Designing a minibinder against a Mycoplasmopsis phocirhinis death-on-curing toxin

The target is a type II toxin-antitoxin system death-on-curing family toxin from Mycoplasmopsis phocirhinis.

Target sequence: MILYTNITMILFLTPMLKICFYEEINDIFDFVGNLFIFTLQSHKLKNGNKRFSFMFLNTLLRIMGFYLKWTNKSIFIEADIFNYYQQYNEYLIYSFVTKLQNRDFGNYNINEFMSSSASDPFLSRCYKEIAINYSNQTIEERHARVKNEIKIWLKSNLVIKLNY

Starting binder: RRRRRRKEKNFKFFKSIVSLMKENVKEVKEDIKGGDDDDEEAKEIVLAFLEVASTMSEEQLEELFEELEED

Structure prediction before any mutation:
């Protein structure tokens, strides 16, 4: 009990505290988006923060009566189509984490990152996207854009649960 | 101040989520426990969060709000 309370305070309530002080938001989904973004930037788990972040986001949405499009297995007729979107969603979350790193991806640096990541197809694809879209931006400018893109993605993919 | 209004507005959203958790937590916990994801560490942390958040009293929520003072 006490251990779980302390972990919960550190991992979840601390991001909420920061959001309450520093973020301008307009609705509850912006708030949920901010919590998701903070979990993407936090690295507290052995097995990868991305799976935790996605599970946490889905949990919050389920509580609110929603789910994300392409994550509900029951809406797919064919398992192969569902598996395709699972891989796409995995890449998408991976790309969000990469774009939110506290790294300078300016033109000269991004070429080095692209070269060093050639054997990792997800990372290589992420750095190619960064080179095209963000290489002329400061870390702060890139993060602001990416955070907005994540919130747009979240709101664009909300589905109300049909089985109320 | 503008920061204070923002803090109050954002905290209202948190309290709304807590209220929904209190209503829905049993069903959502069962969904997580029975889910296909084999990341047991992530499941454990999410379940612990749900347990803590869904059981927070108004007094505990007000204590949390007061602890939102800028560091």
């Amino acid at each position: 009990m006490i251990l779980y309370t302390n972990i919960t305070m550190i991992l979840f309530l601390t991001p909420m505290l920061k959001i309450c002080f520093y973020e301008e938001i307009n609705d509850i989904f912006d708030f949920v988006g901010n919590l998701f973004i903070f979990t993407l930037q936090s690295h507290k788990l052995k097995n990868g923060n991305k799976r935790f972040s996605f599970m946490f986001l889905n949990t919050l949405l389920r509580i609110m009566g929603f789910y994300l499009k392409w994550t509900n297995k029951s809406i797919f007729i064919e398992a192969d189509i569902f598996n395709y979107y699972q891989q796409y969603n995995e890449y998408l979350i991976y790309s969000f984490v990469t774009k939110l790193q506290n790294r300078d991806f300016g033109n000269y640096n991004i070429n080095e990152f692209m070269s060093s990541s050639a054997s990792d197809p997800f990372l290589s694809r992420c750095y190619k996207e960064i080179a095209i879209n963000y290489s002329n931006q400061t870390i702060e400018e890139r993060h602001a854009r990416v955070k907005n893109e994540i919130k747009i993605w979240l709101k664009s993919n909300l589905v109300i649960k049909l089985n109320y | 101040r503008r920061r204070r209004r923002r803090k109050e507005k954002n905290f209202k959203f948190f309290k709304s989520i807590v209220s929904l958790m209190k209503e829905n937590v049993k069903e959502v916990k069962e969904d997580i426990k029975g889910g296909d994801d084999d990341d047991e560490e992530a499941k454990e942390i999410v379940l612990a969060f749900l347990e803590v958040a869904s059981t927070m009293s108004e007094e505990q929520l007000e204590e949390l709000f007061e602890e939102l003072e800028e560091d």

All structures and outcomes here are computed predictions, and none comes from an experiment.

1. With valine in place of the binder's Ile32 and methionine in place of its Val52, the design underperforms the start in silico. The shorter valine loosens helix 1's contact with the target's Thr59, which may outweigh the methionine's new reach from helix 2 to the target's Tyr4. Neither mutation is kept.

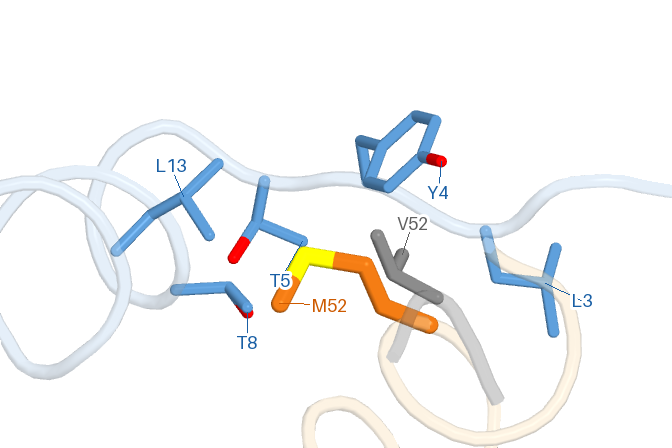
Methionine in place of Val52 near the target's Tyr4, Thr8 and Leu13, with the old side chain gray, the new one orange and target residues blue. These views use one predicted model apiece and draw its polar contacts as dashes; the text goes by what most predictions agree on, which may be fewer bonds.

2. Glutamine in place of Asn10 and leucine in place of Phe13, both in helix 1, underperform the start badly in silico. Asn10 hydrogen-bonds to the target's backbone at Ile19 and Glu23, and the longer glutamine does not. Leucine gives up the aromatic ring's contacts with the target's Asp27 and Phe31. Either loss could be responsible.

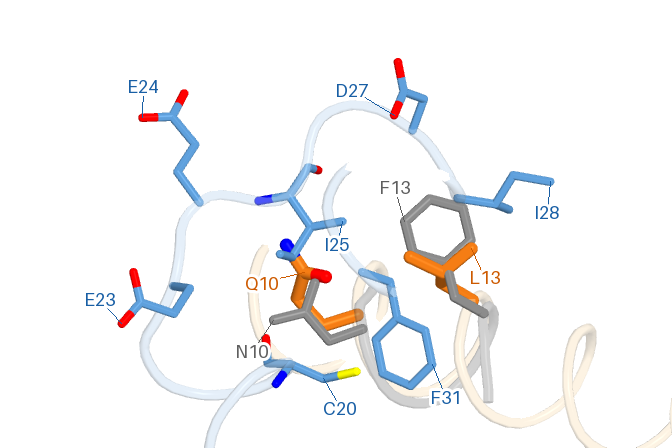
Glutamine in place of Asn10 and leucine in place of Phe13, near the target's Glu23, Ile25 and Phe31.

3. This design has serine in place of Glu41, tryptophan in place of Phe49 and tryptophan in place of Glu70. In silico it underperforms by a wide margin. Both glutamates only graze the target, while Trp49 in helix 2 trades the target's Thr8 for Met16 and Leu60. The contacts don't explain so large a drop.

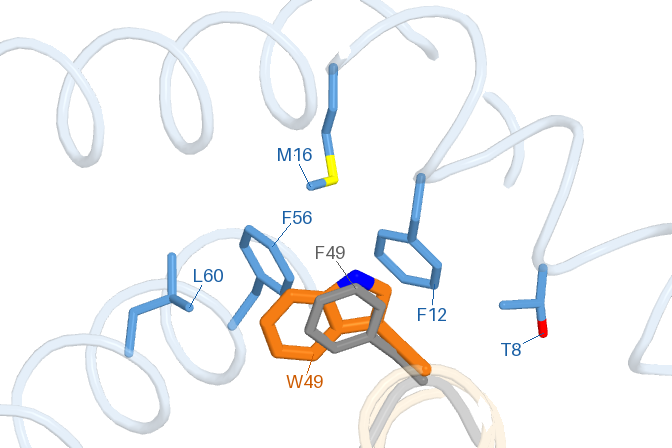
Tryptophan in place of Phe49 among the target's Phe12, Met16, Phe56 and Leu60.

4. Glutamate in place of Asp31, glycine in place of Ala42 and phenylalanine in place of Leu68 together outperform the start in silico, giving the best design so far. The longer acid in helix 1 forms salt bridges with the target's Arg62 and Lys161. Phe68 in helix 3 keeps the target's Leu17 and Phe21 and adds Lys18 and Tyr22. These gains plausibly offset glycine's weaker contact with the target's Phe52 and Met55. All three mutations carry forward.

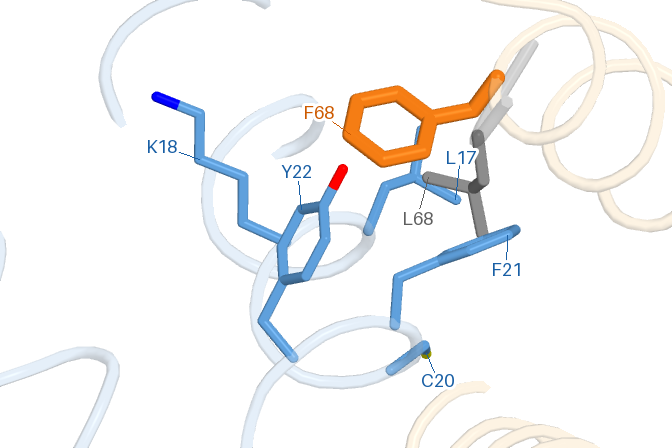
Phenylalanine in place of Leu68 beside the target's Leu17, Lys18, Phe21 and Tyr22.

5. Tryptophan in place of Lys7, with alanine in place of Val52, heavily underperforms design 4 in silico. Trp7 spreads from the target's Phe21 onto Leu17 and Cys20, but alanine loses the contacts with the target's Tyr4 and Thr8 that valine makes in design 4. The binder's Phe14, Ile17 and Met21 also shed contacts, suggesting that helix 1 shifts.

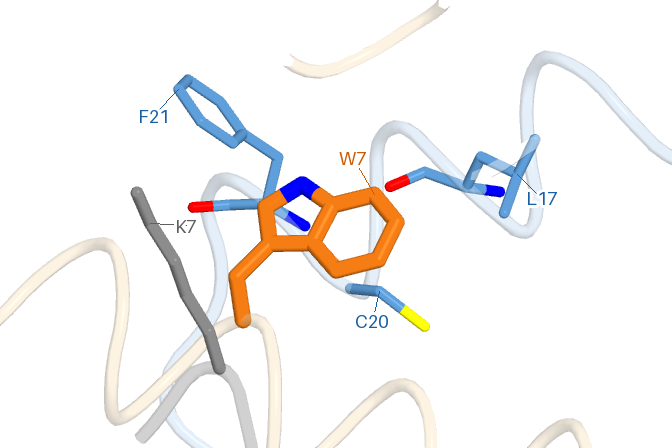
Tryptophan in place of Lys7 near the target's Leu17, Cys20 and Phe21.

6. Asparagine in place of Arg6, tyrosine in place of Asn10 and tryptophan in place of Glu41 leave the design underperforming severely in silico. It cannot be placed reliably on the target. Arg6 and Asn10 normally hydrogen-bond to the target's backbone between Ile19 and Glu23, so changing both may remove an anchor.

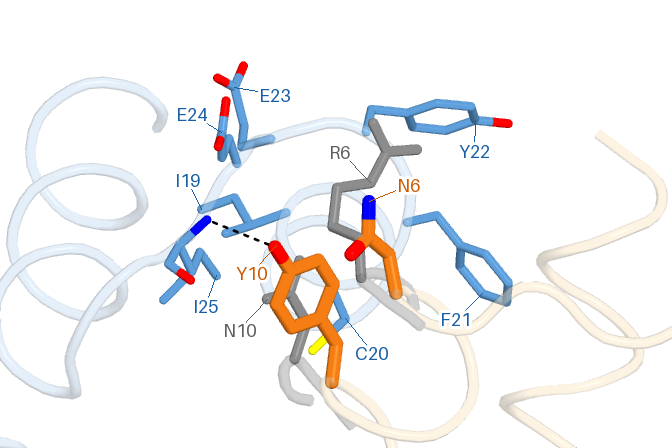
Asparagine in place of Arg6 and tyrosine in place of Asn10, along the target's Ile19 to Ile25.

7. With lysine in place of Arg6 and serine in place of Asp39, the design underperforms in silico. Lysine keeps the charge but lacks arginine's broad guanidinium group, and the hydrogen bond to the target's Phe21 backbone disappears. In the binder's loop, Ser39 loses only fleeting contacts, though nearby Asp37 loses its salt bridge to the target's Arg51.

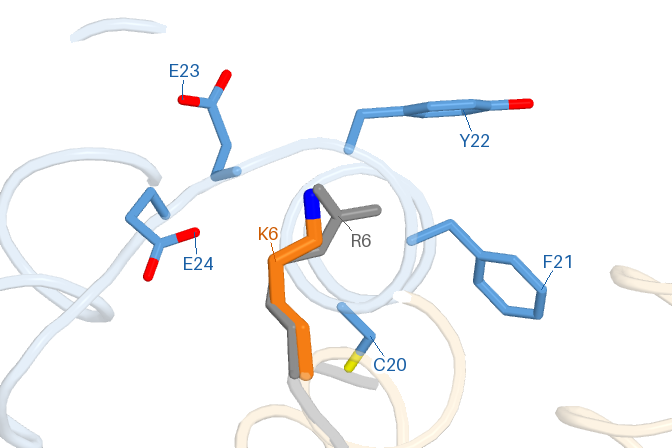
Lysine in place of Arg6 near the target's Phe21, Tyr22 and Glu24.

8. Helix 1 takes asparagine in place of Phe13, methionine in place of Leu20 and methionine in place of Ile32. The result greatly underperforms in silico, with no dependable docking position. Phe13 covers the target's Ile25 to Ile28 and Phe31, a largely nonpolar patch that probably suits a small amide poorly. The methionines replace residues touching the target's Met64 and Thr59 and may contribute.

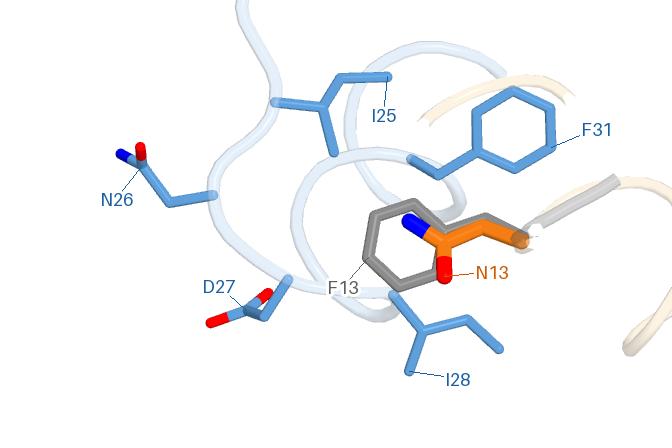
Asparagine in place of Phe13 near the target's Ile25, Ile28 and Phe31.

9. Threonine in place of Asn10, isoleucine in place of Met21 and methionine in place of Phe68 underperform in silico. Each gives something up on the target: Thr10 the backbone hydrogen bonds, Ile21 the contact with Phe12, and Met68 those with Lys18, Phe21 and Tyr22. Design 4 remains the best design so far.

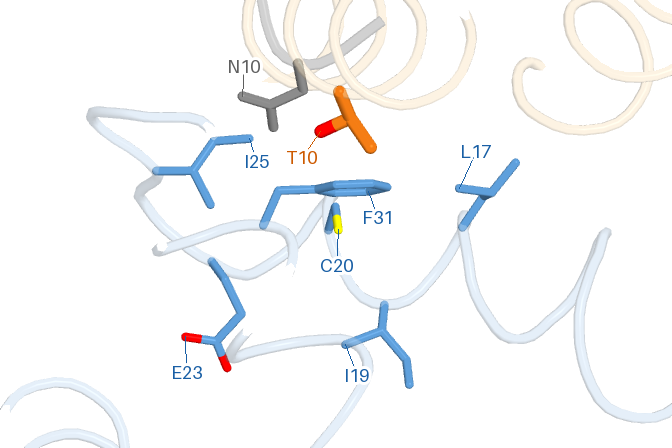
Threonine in place of Asn10 near the target's Ile19, Cys20, Glu23 and Phe31.

10. Given serine in place of Asn24, glutamate in place of Asp37 and alanine in place of Leu50, the design underperforms sharply in silico. Its placement is too uncertain to read contacts from. The original residues meet the target's Ile63, Arg51 and Met55, and Thr59 respectively, so weakening that whole stretch at once may be the problem.

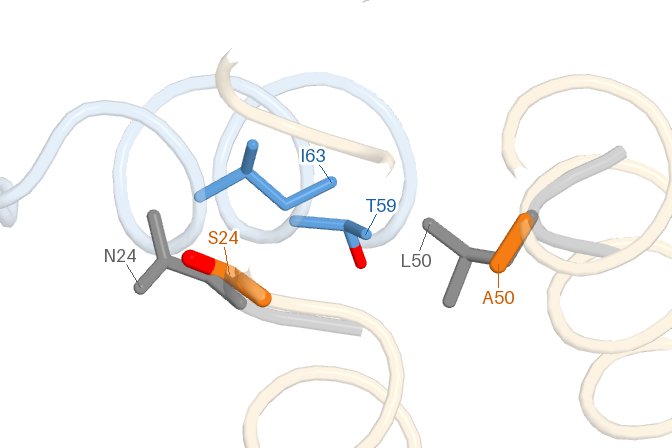
Serine in place of Asn24 and alanine in place of Leu50, overlaid on the earlier pose near the target's Thr59 and Ile63.

11. Tyrosine in place of Phe65 and leucine in place of Glu69, both in helix 3, underperform in silico. The old side chains rest against the target's Phe21, and neither new one holds a lasting contact. Uncovering that ring is a plausible cost.

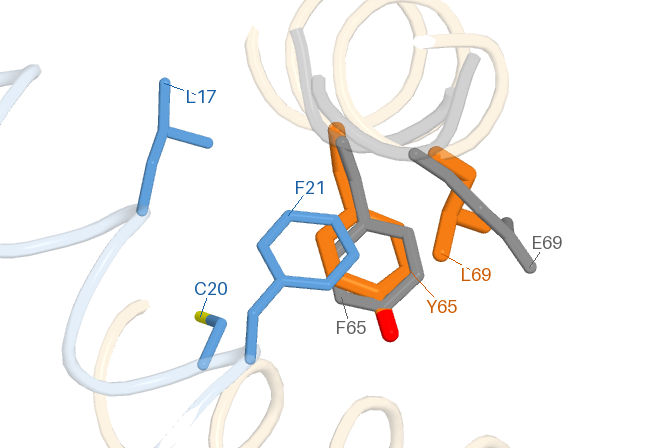
Tyrosine in place of Phe65 and leucine in place of Glu69, near the target's Phe21.

12. The next design carries aspartate in place of Ser16, aspartate in place of Ile17 and asparagine in place of Asp39. It underperforms drastically in silico and finds no trustworthy pose. Ser16 and Asp39 are peripheral, but Ile17 sits against the target's Met16, Ile28 and Phe31, where burying a charge is likely to be costly.

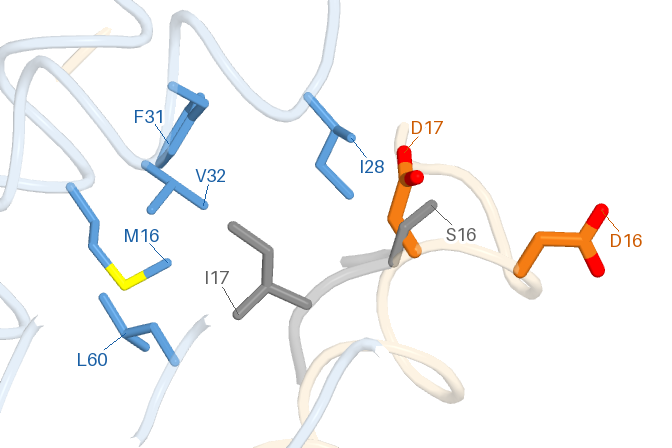
Aspartate in place of both Ser16 and Ile17, overlaid on the earlier pose near the target's Met16, Ile28 and Phe31.

13. With lysine in place of Asn24, arginine in place of Leu50 and tryptophan in place of Phe68, the design underperforms in silico. Lys24 still touches the target's Ile63 but drops the backbone hydrogen bond. Arg50 leaves the target's Thr59, and Trp68, despite its size, misses the target's Tyr22. The effects can't be separated.

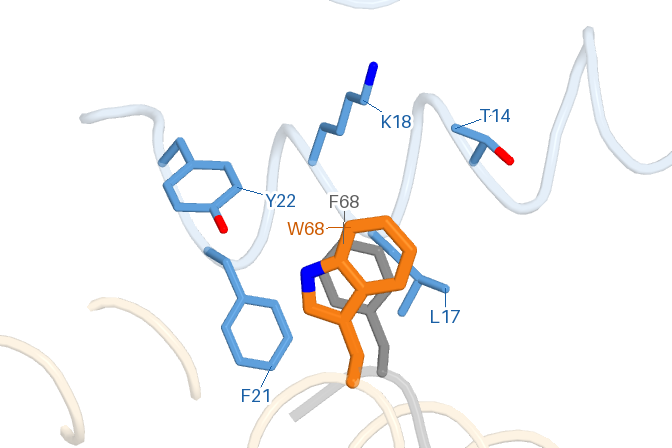
Tryptophan in place of Phe68 near the target's Leu17, Lys18, Phe21 and Tyr22.

14. Tyrosine in place of Arg6, histidine in place of Phe14 and phenylalanine in place of Glu69 underperform by a large margin in silico. No convincing complex emerges. Histidine is probably too polar for Phe14's site among the target's Met16, Leu17, Cys20 and Phe31, although the mutations also disturb both binder contacts with the target's Phe21 at positions 6 and 69.

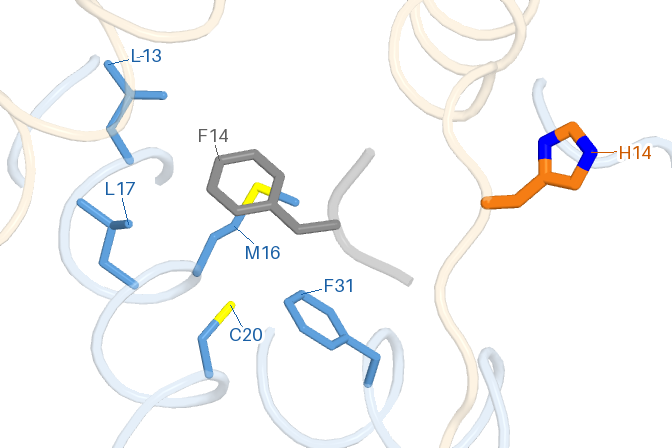
Histidine in place of Phe14, overlaid on the earlier pose near the target's Met16, Leu17, Cys20 and Phe31.

15. Arginine in place of Lys7 and leucine in place of Phe11 make the design underperform steeply in silico. Arg7 keeps the contact with the target's Phe21, while Leu11 only brushes the target's Cys20, which the ring had covered. These modest changes don't account for the size of the fall.

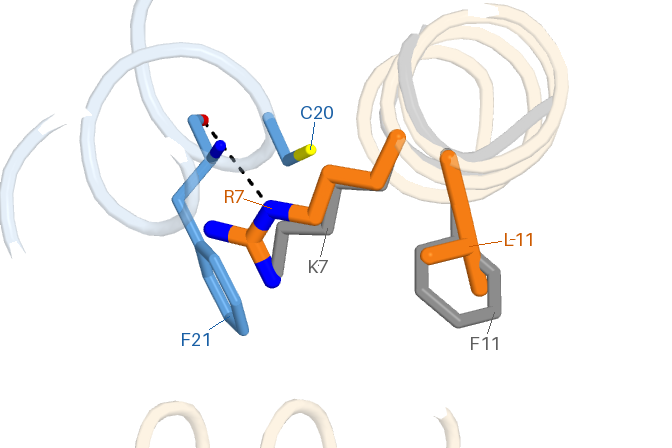
Arginine in place of Lys7 and leucine in place of Phe11, near the target's Cys20 and Phe21.

16. With isoleucine in place of Val46 and asparagine in place of Ala48, both in helix 2, the design outperforms design 4 in silico. Isoleucine's extra carbon adds the target's Phe56 to existing contacts with Phe52, Met55 and Thr59. Asn48 hydrogen-bonds to the target's Thr5 and Thr8, where alanine hardly made contact. Either could supply the gain, and both stay in the best design so far.

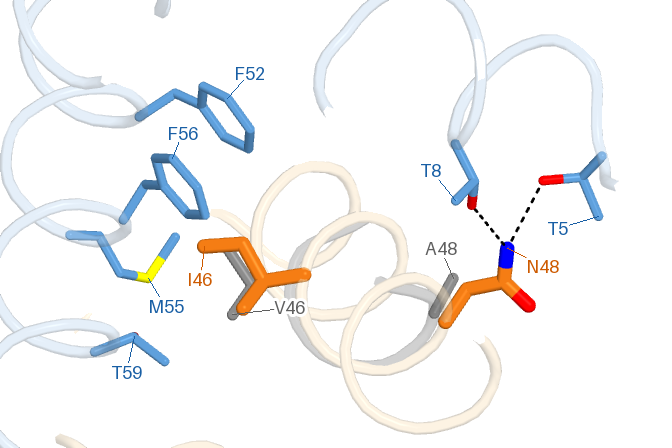
Isoleucine in place of Val46 and asparagine in place of Ala48, near the target's Thr5, Thr8, Phe52 and Phe56.

17. Leucine in place of Ile17, arginine in place of Asn24 and methionine in place of Val52 roughly match design 16 in silico and are not kept. On the target, Leu17 trades Ile28 for Met64, and Met52 trades Thr8 for Leu13. The hydrogen bonds from binder positions 24 and 48 vanish, so they are either dispensable or offset by the new packing.

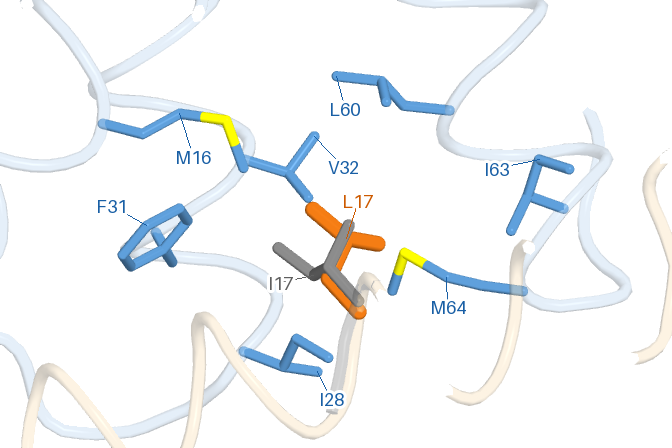
Leucine in place of Ile17 near the target's Ile28, Phe31 and Met64.

18. Lysine in place of Arg6, with glutamate in place of Leu64, underperforms design 16 in silico. Lysine again loses the hydrogen bond to the target's Phe21 backbone, along with a salt bridge to Glu24. Glu64 in helix 3 moves from the target's Tyr4 to Leu13, probably a poor neighbor for a charge.

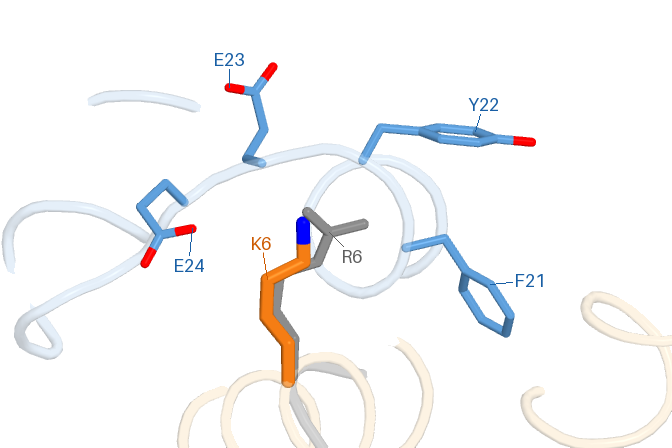
Lysine in place of Arg6 near the target's Phe21 and Glu24.

Design 16 is the best overall and outperforms the start in silico, with a confidently predicted interface. It carries Glu31, Gly42, Ile46, Asn48 and Phe68.

Final binder: RRRRRRKEKNFKFFKSIVSLMKENVKEVKEEIKGGDDDDEEGKEIILNFLEVASTMSEEQLEELFEEFEED

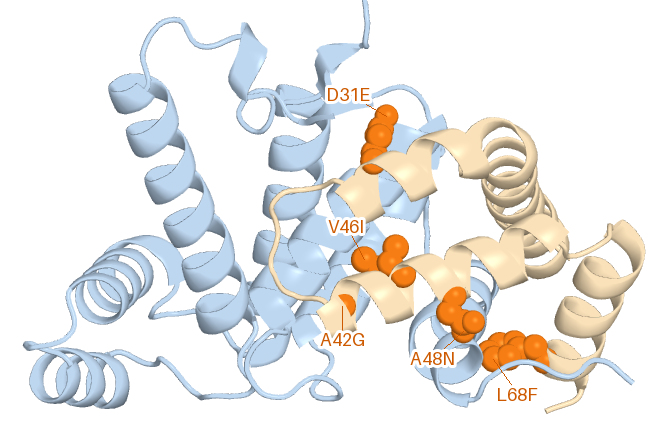
The final complex, with the target pale blue, the binder pale orange and side chains that differ from the start as orange spheres.

Because mutations always come in groups, preferences at single positions are inferences. The predictions favor arginine at binder position 6 and asparagine at 10, hydrogen-bonding to the target's backbone from Ile19 to Glu23. They favor phenylalanine at 13 and 14 and an aliphatic residue at 17 around the target's Phe31. In helix 2 they favor Ile46 and Phe49 against the target's Phe52, Phe56 and Phe12, with Leu50 on its Thr59. In helix 3 they favor Phe65 and Phe68 around the target's Phe21.

At the edges, the favored binder offers Glu31 to the target's Arg62, Asp37 to its Arg51 and Asn48 to its threonines, while binder positions 24 and 52 show some tolerance. The predictions argue against polar or charged residues on the nonpolar patches, against even conservative swaps at 6 and 10, and against adding bulk for its own sake, since every design with a new tryptophan underperforms in silico.